# Editing a minibinder against a nucleotidyltransferase domain

The surface covered by this minibinder ran along a helix of the target, across a neighbouring strand and out to a patch of leucine, tyrosine and lysine side chains. It had a largely hydrophobic centre and charged edges. The target was a nucleotidyltransferase domain-containing protein from Cytophagales, and the binder was 78 residues long. Every structure here was predicted, and every binding outcome was inferred from those models without measurement.

Target sequence: METTYQPKALSPDQLQALSQEVKQALTELYGERLAQVVLYGSYARGDFRAESDIDYMVILNDTEVKSANEIRYMIDAVYDLSEKHTTLISVKPTSLKKYLQSDLFLYQDVRREGKVV

Starting binder: MRVFTVRLDRRHNIYVNGVLARERVPVPDDPDATLMMFSYNMRFAEDLRFAPDGVEMRKNADGSRTVTVTAVPRPRRR

The predicted pose of the binder on its target:
């Protein structure tokens, strides 16, 4: 008998559905503060595995973003979606300025490979 | 009700209740955010929810960071 938990990669249709629900939940939570949601990481590149989490950068219009505070603020909505879709969702809140201008490798990769939701 | 202490040290190792859980995790720009996200992902793997106001973060004198998480079982209908 297999256990009830078995990590499984999302199909393109499942990923699309999850991304729309993430966008909707964050739009409801943040309103005008939300600039964009960007899928990045292995699901954006296409090299994900069954155990890969799904990475979203949450771009906010705020001049400064304290990411740990924003994770605390959004995480219950994100957790509900992780539960619904049986997948780990990782969020990276950041300012629009940092997303557009940072030279750190993370942000270069997101600008190059990310997909706007 | 369970309490977890999750610590990210300066070498980017993560300890859960004093036991090494991950070595040399990537910290691309924000150790507080990295630690917070790890702590929340741990509750999914443990099938728990966090208690209201049950997440506290602090920076320790040696440069490490600690998140203390108070977790409760998931509501049956979630």
């Amino acid at each position: 008998m297999e256990t009830t938990y078995q990590p499984k990669a999302l199909s393109p249709d499942q990923l699309q559905a999850l991304s729309q629900e993430v966008k909707q939940a964050l739009t409801e939570l943040y309103g005008e503060r939300l600039a964009q949601v960007v899928l990045y990481g292995s699901y954006a590149r296409g090299d994900f595995r069954a155990e890969s989490d799904i990475d979203y950068m949450v771009i906010l219009n705020d001049t400064e973003v304290k990411s740990a505070n924003e994770i605390r603020y959004m995480i219950d909505a994100v957790y509900d979606l992780s539960e619904k879709h049986t997948t780990l969702i990782s969020v990276k809140p950041t300012s629009l300025k940092k997303y557009l201008q940072s030279d750190l490798f993370l942000y270069q990769d997101v600008r190059r490979e990310g997909k706007v939701v | 009700m369970r309490v977890f202490t999750v610590r990210l040290d300066r070498r980017h190792n993560i300890y859960v209740n004093g036991v090494l859980a991950r070595e040399r995790v990537p910290v691309p720009d924000d150790p507080d955010a990295t630690l917070m996200m790890f702590s929340y992902n741990m509750r999914f793997a443990e099938d728990l929810r966090f208690a209201p106001d049950g997440v506290e973060m602090r920076k320790n004198a040696d440069g490490s960071r600690t998140v203390t998480v108070t977790a409760v079982p998931r509501p049956r209908r979630r």

At the start, the binder's helix laid Met36, Met37 and Tyr40 against target Ile71, while binder Asn41 and Phe44 met target Leu88. In the preceding loop, binder Asp29 formed salt bridges with target Lys92 and Lys98. Each step below made one edit to the binder and was compared with the baseline, the best design up to that point.

## Step 1: Asp30Phe

Binder Asp30, a loop residue that only grazed target Ser67 and Lys92, became phenylalanine. The edit was predicted to be severely damaging, and the starting design remained the baseline. The variant could not be placed reliably on the target. A large, rigid ring may have been too much for this part of the loop to accommodate.

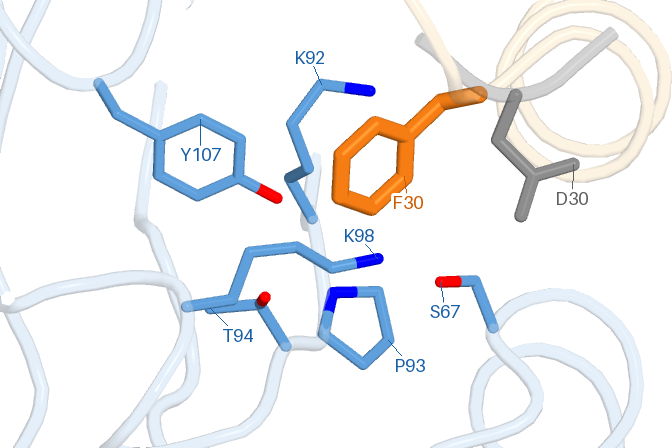
Asp30Phe, with the old side chain in gray, the new one in orange and target residues, including Ser67, Lys92 and Tyr107, in blue. Throughout, dashed lines are the polar contacts of just the one model drawn; the text counts only contacts that most of the models share.

## Step 2: Tyr40Phe

This edit removed the hydroxyl from Tyr40, which projected from the binder's helix onto target Ile71 and Ile75. The result was a predicted gain and became the baseline. Phe40 kept both isoleucine contacts, and binder Asn41 added a hydrogen bond to the backbone of target Ile89. Target Tyr79 lost its packing with binder Arg43 and its hydrogen bond with binder Arg74. The hydrophobic patch probably suited a plain ring, since burying a hydroxyl without a partner is costly.

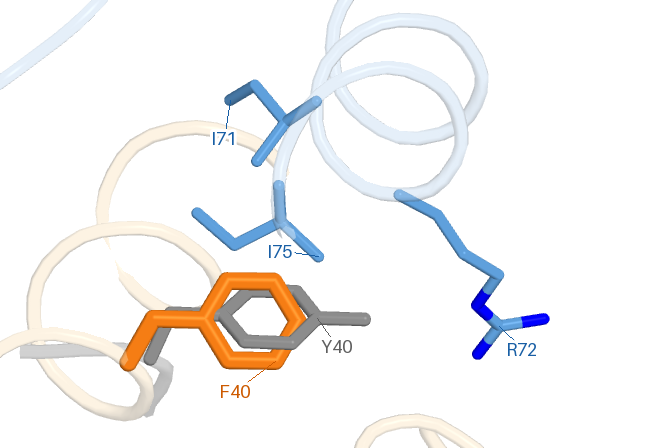
Tyr40Phe beside target Ile71, Arg72 and Ile75.

## Step 3: Arg2Gln

Arg2, on the binder's first strand, had no lasting contact with the target and was changed to glutamine. The variant was a poorer predicted binder and was dropped. Gln2 did not engage the target either. Binder Arg74 regained its hydrogen bond to target Tyr79, but binder Met37 left target Val91, and binder Asn41 lost its hydrogen bonds to target Ile89 and Ser90. The effect was presumably indirect.

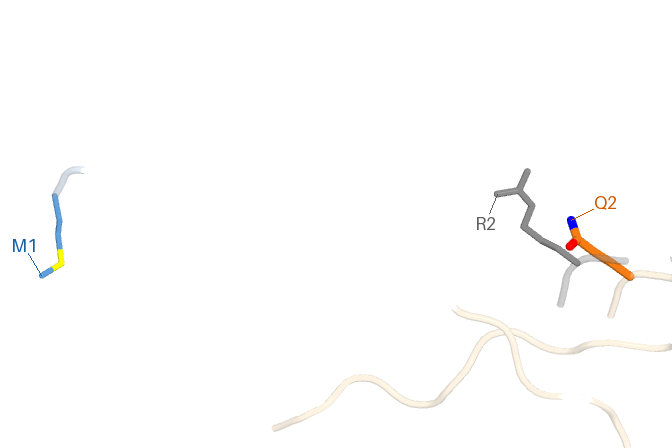
Arg2Gln, shown with target Met1.

## Step 4: Asp29His

Histidine replaced the binder's loop residue Asp29, which formed a salt bridge with target Lys92, rested against Leu104 and Tyr107, and hydrogen-bonded to that tyrosine. A large predicted loss followed, and the edit was discarded. No trustworthy binding arrangement emerged. Histidine is bulkier and lacks the negative charge, so it probably could not replace the pairing with lysine.

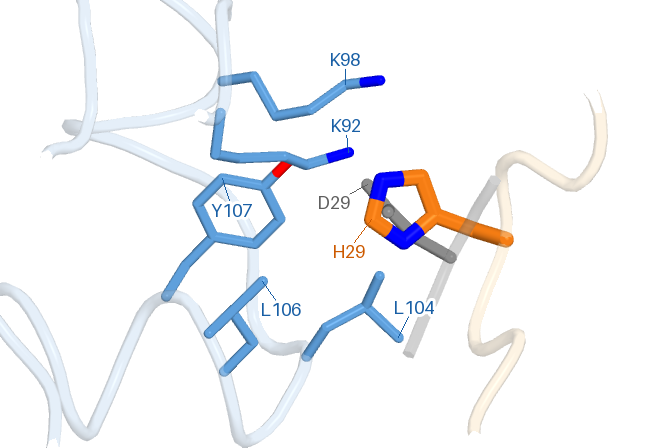
Asp29His among target Lys92, Lys98, Leu104, Leu106 and Tyr107.

## Step 5: Phe44Lys

Phe44, on the binder's helix, became lysine. It had lain against target Tyr79, Ser82, Glu83 and Leu88 in the starting model, but in the baseline's model it only brushed target Met1 and Thr3. The variant was far inferior by the score and was set aside. Its position on the target was uncertain. The baseline's faint contacts did not explain this, though the starting model suggested a site suited to an aromatic ring.

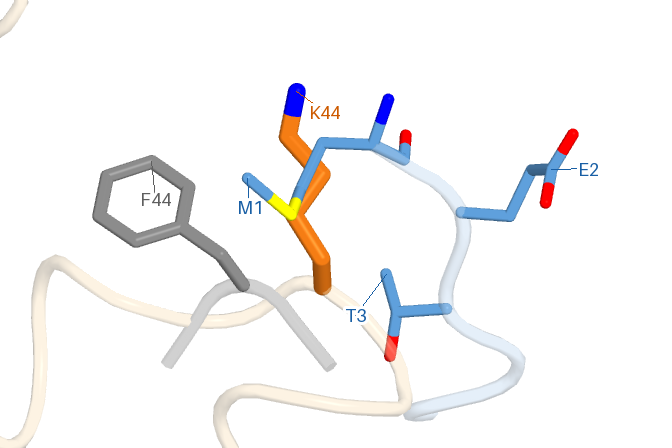
Phe44Lys overlaid on the earlier design's pose, with target Met1, Glu2 and Thr3.

## Step 6: Phe44Ser

The same binder residue, still in light contact with target Met1 and Thr3, was changed to serine. This was predicted to be very harmful, so Phe44 stayed. The model offered no dependable complex. With both a long charged side chain and a small polar one faring badly, loss of the hydrophobic ring seemed the likely common cause.

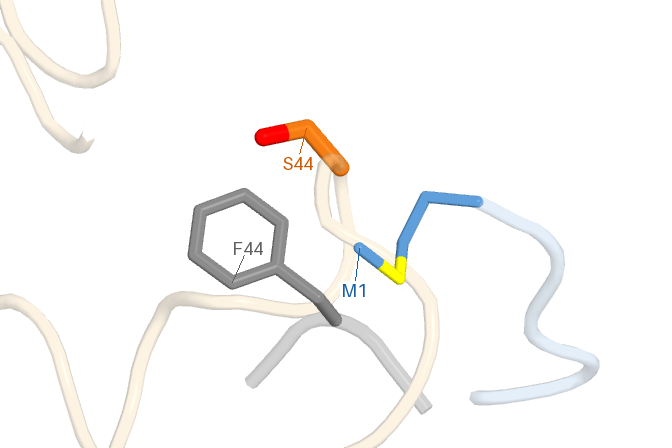
Phe44Ser overlaid on the earlier design's pose, with target Met1.

## Step 7: Ala33Asp

Ala33, early in the binder's helix, sat against target Ser67 and was replaced by aspartate. The result was a much poorer predicted binder, and the baseline held. No convincing docked position was found. Alanine lets a helix approach closely, and a carboxylate in that space may have been both crowded and cut off from water.

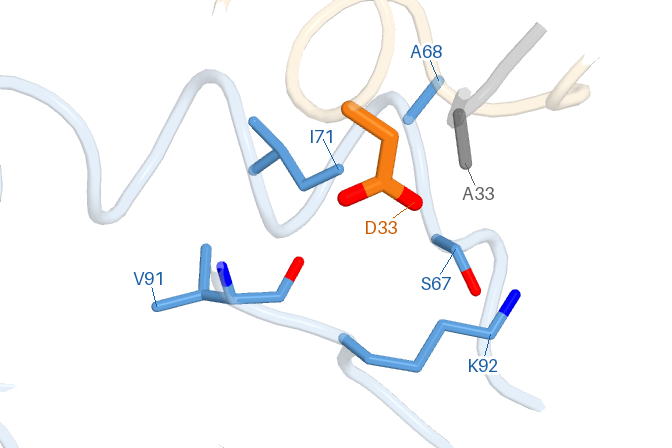
Ala33Asp overlaid on the earlier design's pose, near target Ser67, Ala68, Ile71, Val91 and Lys92.

## Step 8: Met36Trp

Tryptophan took the place of Met36, which leaned from the binder's helix onto target Ile71. The edit brought a large predicted loss and was not kept. The complex was too uncertain to assign new contacts. Both residues are hydrophobic, so shape was the likelier problem: methionine can bend around a neighbouring helix, whereas an indole ring is broad and rigid.

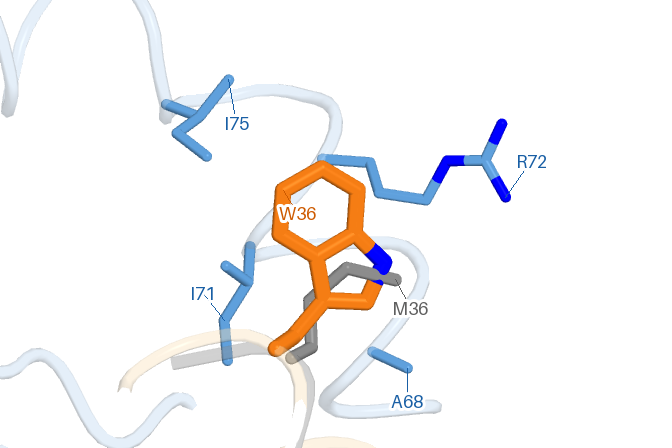
Met36Trp facing target Ala68, Ile71, Arg72 and Ile75.

## Step 9: Asp32Arg

This edit reversed the charge of Asp32, which lay near the start of the binder's helix and just reached target Ala68. It was predicted to be highly damaging and was rejected. The binder had no well-defined placement, which so slight a contact could not explain. Aspartate often stabilizes a helix's amino terminus, and arginine may have removed that support.

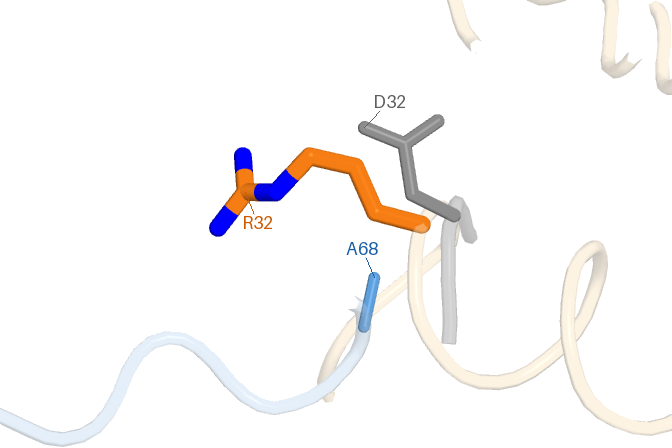
Asp32Arg next to target Ala68.

## Step 10: Asp30Trp

Binder Asp30, skimming target Ser67 and Lys92 from its loop, became tryptophan. The variant was far inferior by the score, leaving the baseline unchanged. As with phenylalanine here, no reliable complex was predicted. The two results suggested either little room for a ring or a need for the aspartate itself.

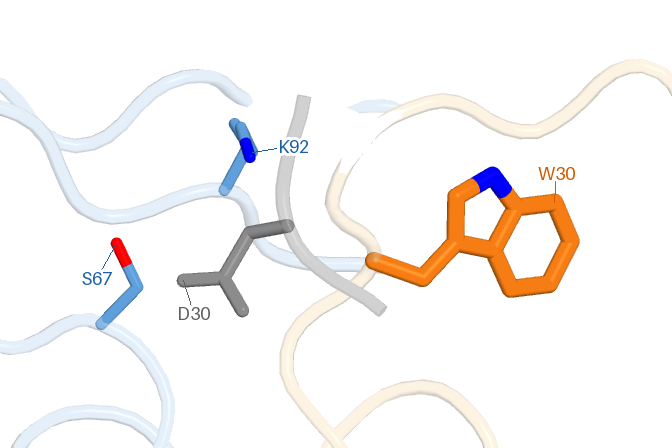
Asp30Trp overlaid on the earlier design's pose, with target Ser67 and Lys92.

## Step 11: Asp30Ala

Binder Asp30, with the same marginal contacts to target Ser67 and Lys92, became alanine. The edit was predicted to be advantageous and joined Tyr40Phe in the baseline. Ala30 touched those residues just as lightly, but contacts appeared elsewhere: binder Ala33 met target Ala68, binder Pro52 met target Ile75, and binder Phe40 made a backbone hydrogen bond with target Tyr79. The charge was evidently dispensable, and a small side chain may have let the binder settle where bulky rings had not.

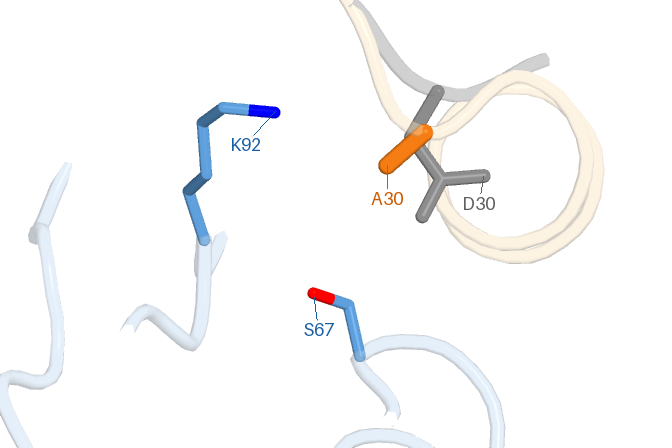
Asp30Ala beside target Ser67 and Lys92.

## Step 12: Pro28Leu

Pro28, in the same binder loop, rested on target Leu106 and was exchanged for leucine. The predicted loss was large, and proline was retained. The variant's binding mode was unresolved. Leucine is also hydrophobic, so proline's compact shape or its restraint of the backbone beside binder Asp29 probably mattered.

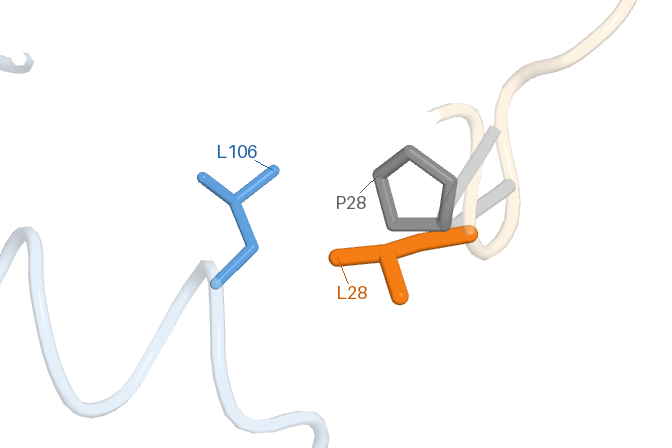
Pro28Leu next to target Leu106.

## Step 13: Ala33Asp

Aspartate was tried at binder Ala33 in the updated baseline, where this helix residue touched both target Ser67 and Ala68. It was again predicted to be very harmful and was dropped. No credible pose resulted. The same outcome in two backgrounds strengthened the inference that this close approach could not accept a larger, charged group.

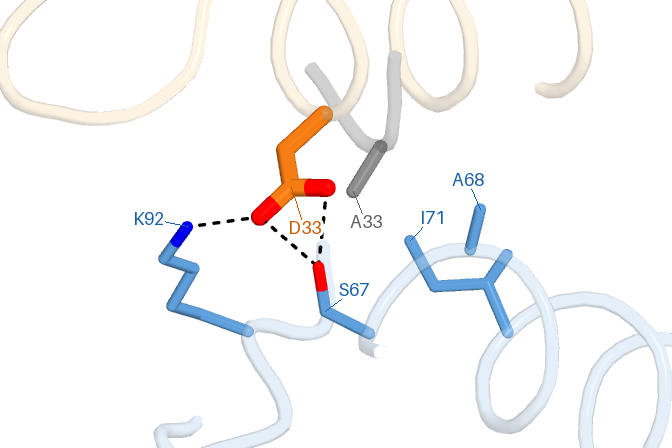
Ala33Asp with target Ser67, Ala68, Ile71 and Lys92.

## Step 14: Phe40Trp

Phe40 on the binder's helix became tryptophan. It had nestled against target Ile71, Ile75 and Tyr79, with a backbone hydrogen bond to the last. The variant was a far poorer predicted binder, so Phe40 remained. Its new contacts could not be read with confidence. Phenylalanine had now outperformed both tyrosine and tryptophan, suggesting a site sized for a simple nonpolar ring.

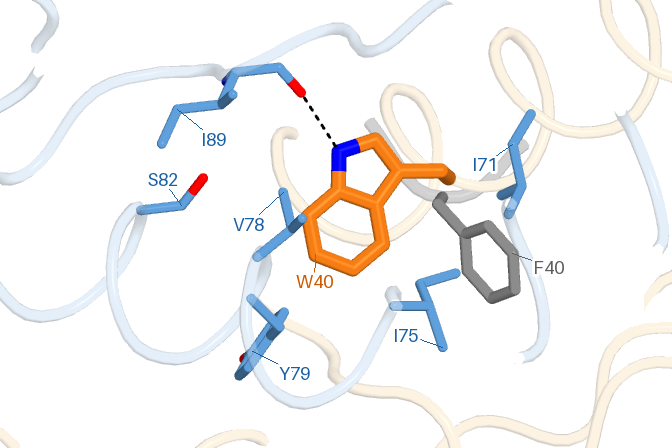
Phe40Trp among target residues including Ile71, Ile75, Val78 and Tyr79.

## Step 15: Ala45Leu

Leucine replaced Ala45, a binder helix residue with no persistent target contact. The edit was predicted to be strongly damaging and was not carried forward. The model could not settle on a complex, and the interface contacts gave no explanation. The larger side chain might have disturbed the binder's own packing.

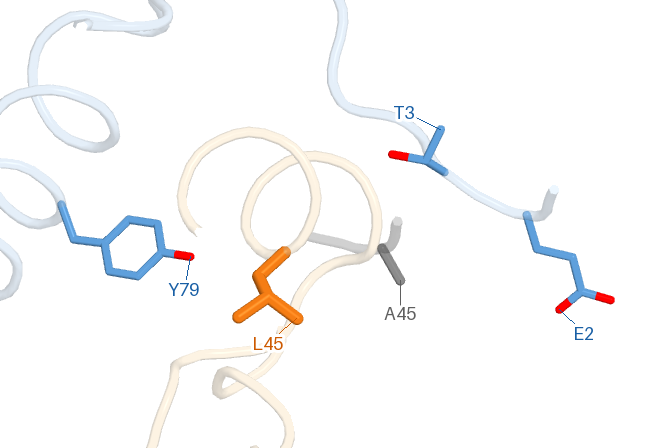
Ala45Leu overlaid on the earlier design's pose, with target Glu2, Thr3 and Tyr79.

## Step 16: Asn41Thr

Asn41 on the binder's helix became threonine. It had touched target Leu88 and hydrogen-bonded to target Ser90 and the backbone of Ile89. The outcome was a large predicted loss, and the baseline stood. The variant lacked a dependable placement. Threonine is shorter and branches close to the backbone, so it may have fallen short of the target strand while also weakening the helix.

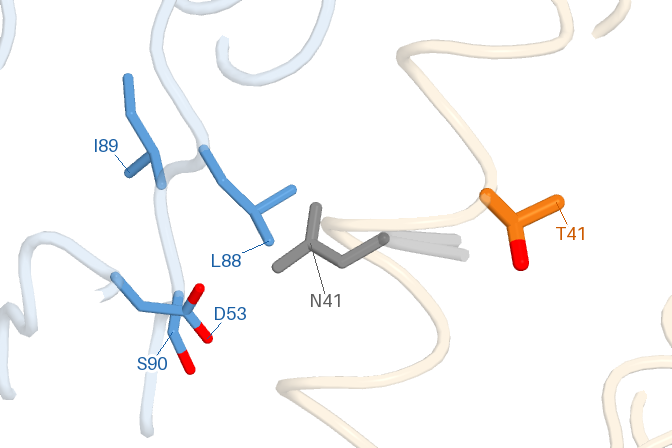
Asn41Thr near target Asp53, Leu88, Ile89 and Ser90.

## Step 17: Arg43Phe

Arg43, a binder helix residue that lay against target Tyr5 and Leu88 in the baseline's model, became phenylalanine. The variant was far superior by the score and became the baseline.

Phe43 itself only grazed target Tyr79. However, binder Phe44 gained packing against target Tyr79 and Glu83, and binder Phe40 reached target Val78 while giving up Ile71 and its backbone hydrogen bond with Tyr79. Binder Asn41 lost its bond to the backbone of target Ile89. The ring's own contact hardly explained the gain, which may have come from seating its aromatic neighbours better.

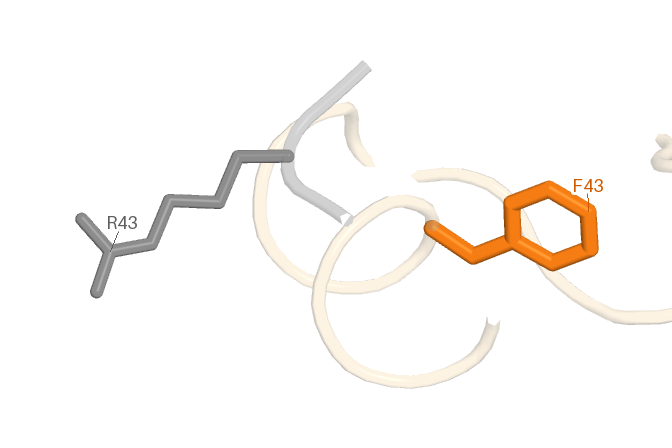
Arg43Phe, with the old binder overlaid on the new pose and no target residue near enough to be drawn.

## Step 18: Phe44His

Histidine replaced binder Phe44, which now lay against target Tyr79, Ser82, Glu83 and Leu88. The edit was predicted to be very harmful and was discarded. His44 kept only the Tyr79 contact. Binder Asp47 gained a hydrogen bond to that tyrosine, but binder Ala33, Asn41 and Arg49 lost their packing with target Ala68, Leu88 and Tyr79, respectively. Together with lysine and serine, this smaller, more polar ring suggested that the position needed a broad hydrophobic face.

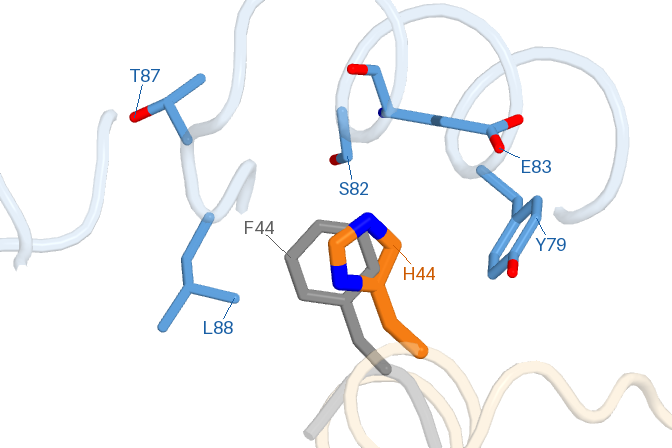
Phe44His among target Tyr79, Ser82, Glu83, Thr87 and Leu88.

## The resulting design

The best design came from step 17 and carried Asp30Ala, Tyr40Phe and Arg43Phe. It was a far better predicted binder than the start, with a confidently modelled interface.

Final binder: MRVFTVRLDRRHNIYVNGVLARERVPVPDAPDATLMMFSFNMFFAEDLRFAPDGVEMRKNADGSRTVTVTAVPRPRRR

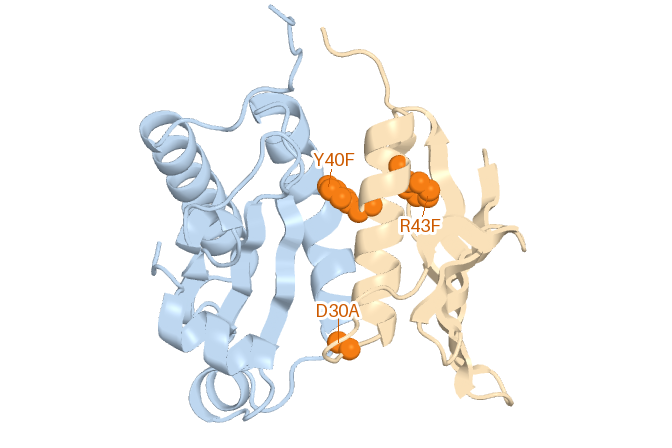
The whole final complex, with the target in pale blue, the binder in pale orange and the side chains that differ from the start as orange spheres.

## What this target wants from a binder

The predictions favored a helix with a closely fitted hydrophobic face. In the final model, binder Phe40 covered target Ile75, Val78, Tyr79 and Leu88, with binder Phe44 alongside and binder Met36 and Met37 on target Ile71. Phenylalanine was the best residue tried at binder positions 40, 43 and 44, although its benefit at 43 appeared indirect. Small Ala33 and the amide of Asn41 were both worth keeping.

In the binder's loop, the predictions favored proline at 28 against target Leu106, a negative charge at 29 for target Lys92 and Lys98, and a small residue at 30. Further salt bridges joined binder Arg49 to target Asp76 and Asp80, and binder Asp53 to target Arg72, but no edit tested them.

The models disfavored extra bulk at binder positions 30, 36, 40 and 45, aspartate at 33, and polar replacements at 44. Arg2Gln and Asp32Arg were also predicted losses, so having little contact with the target did not make a position safe to change.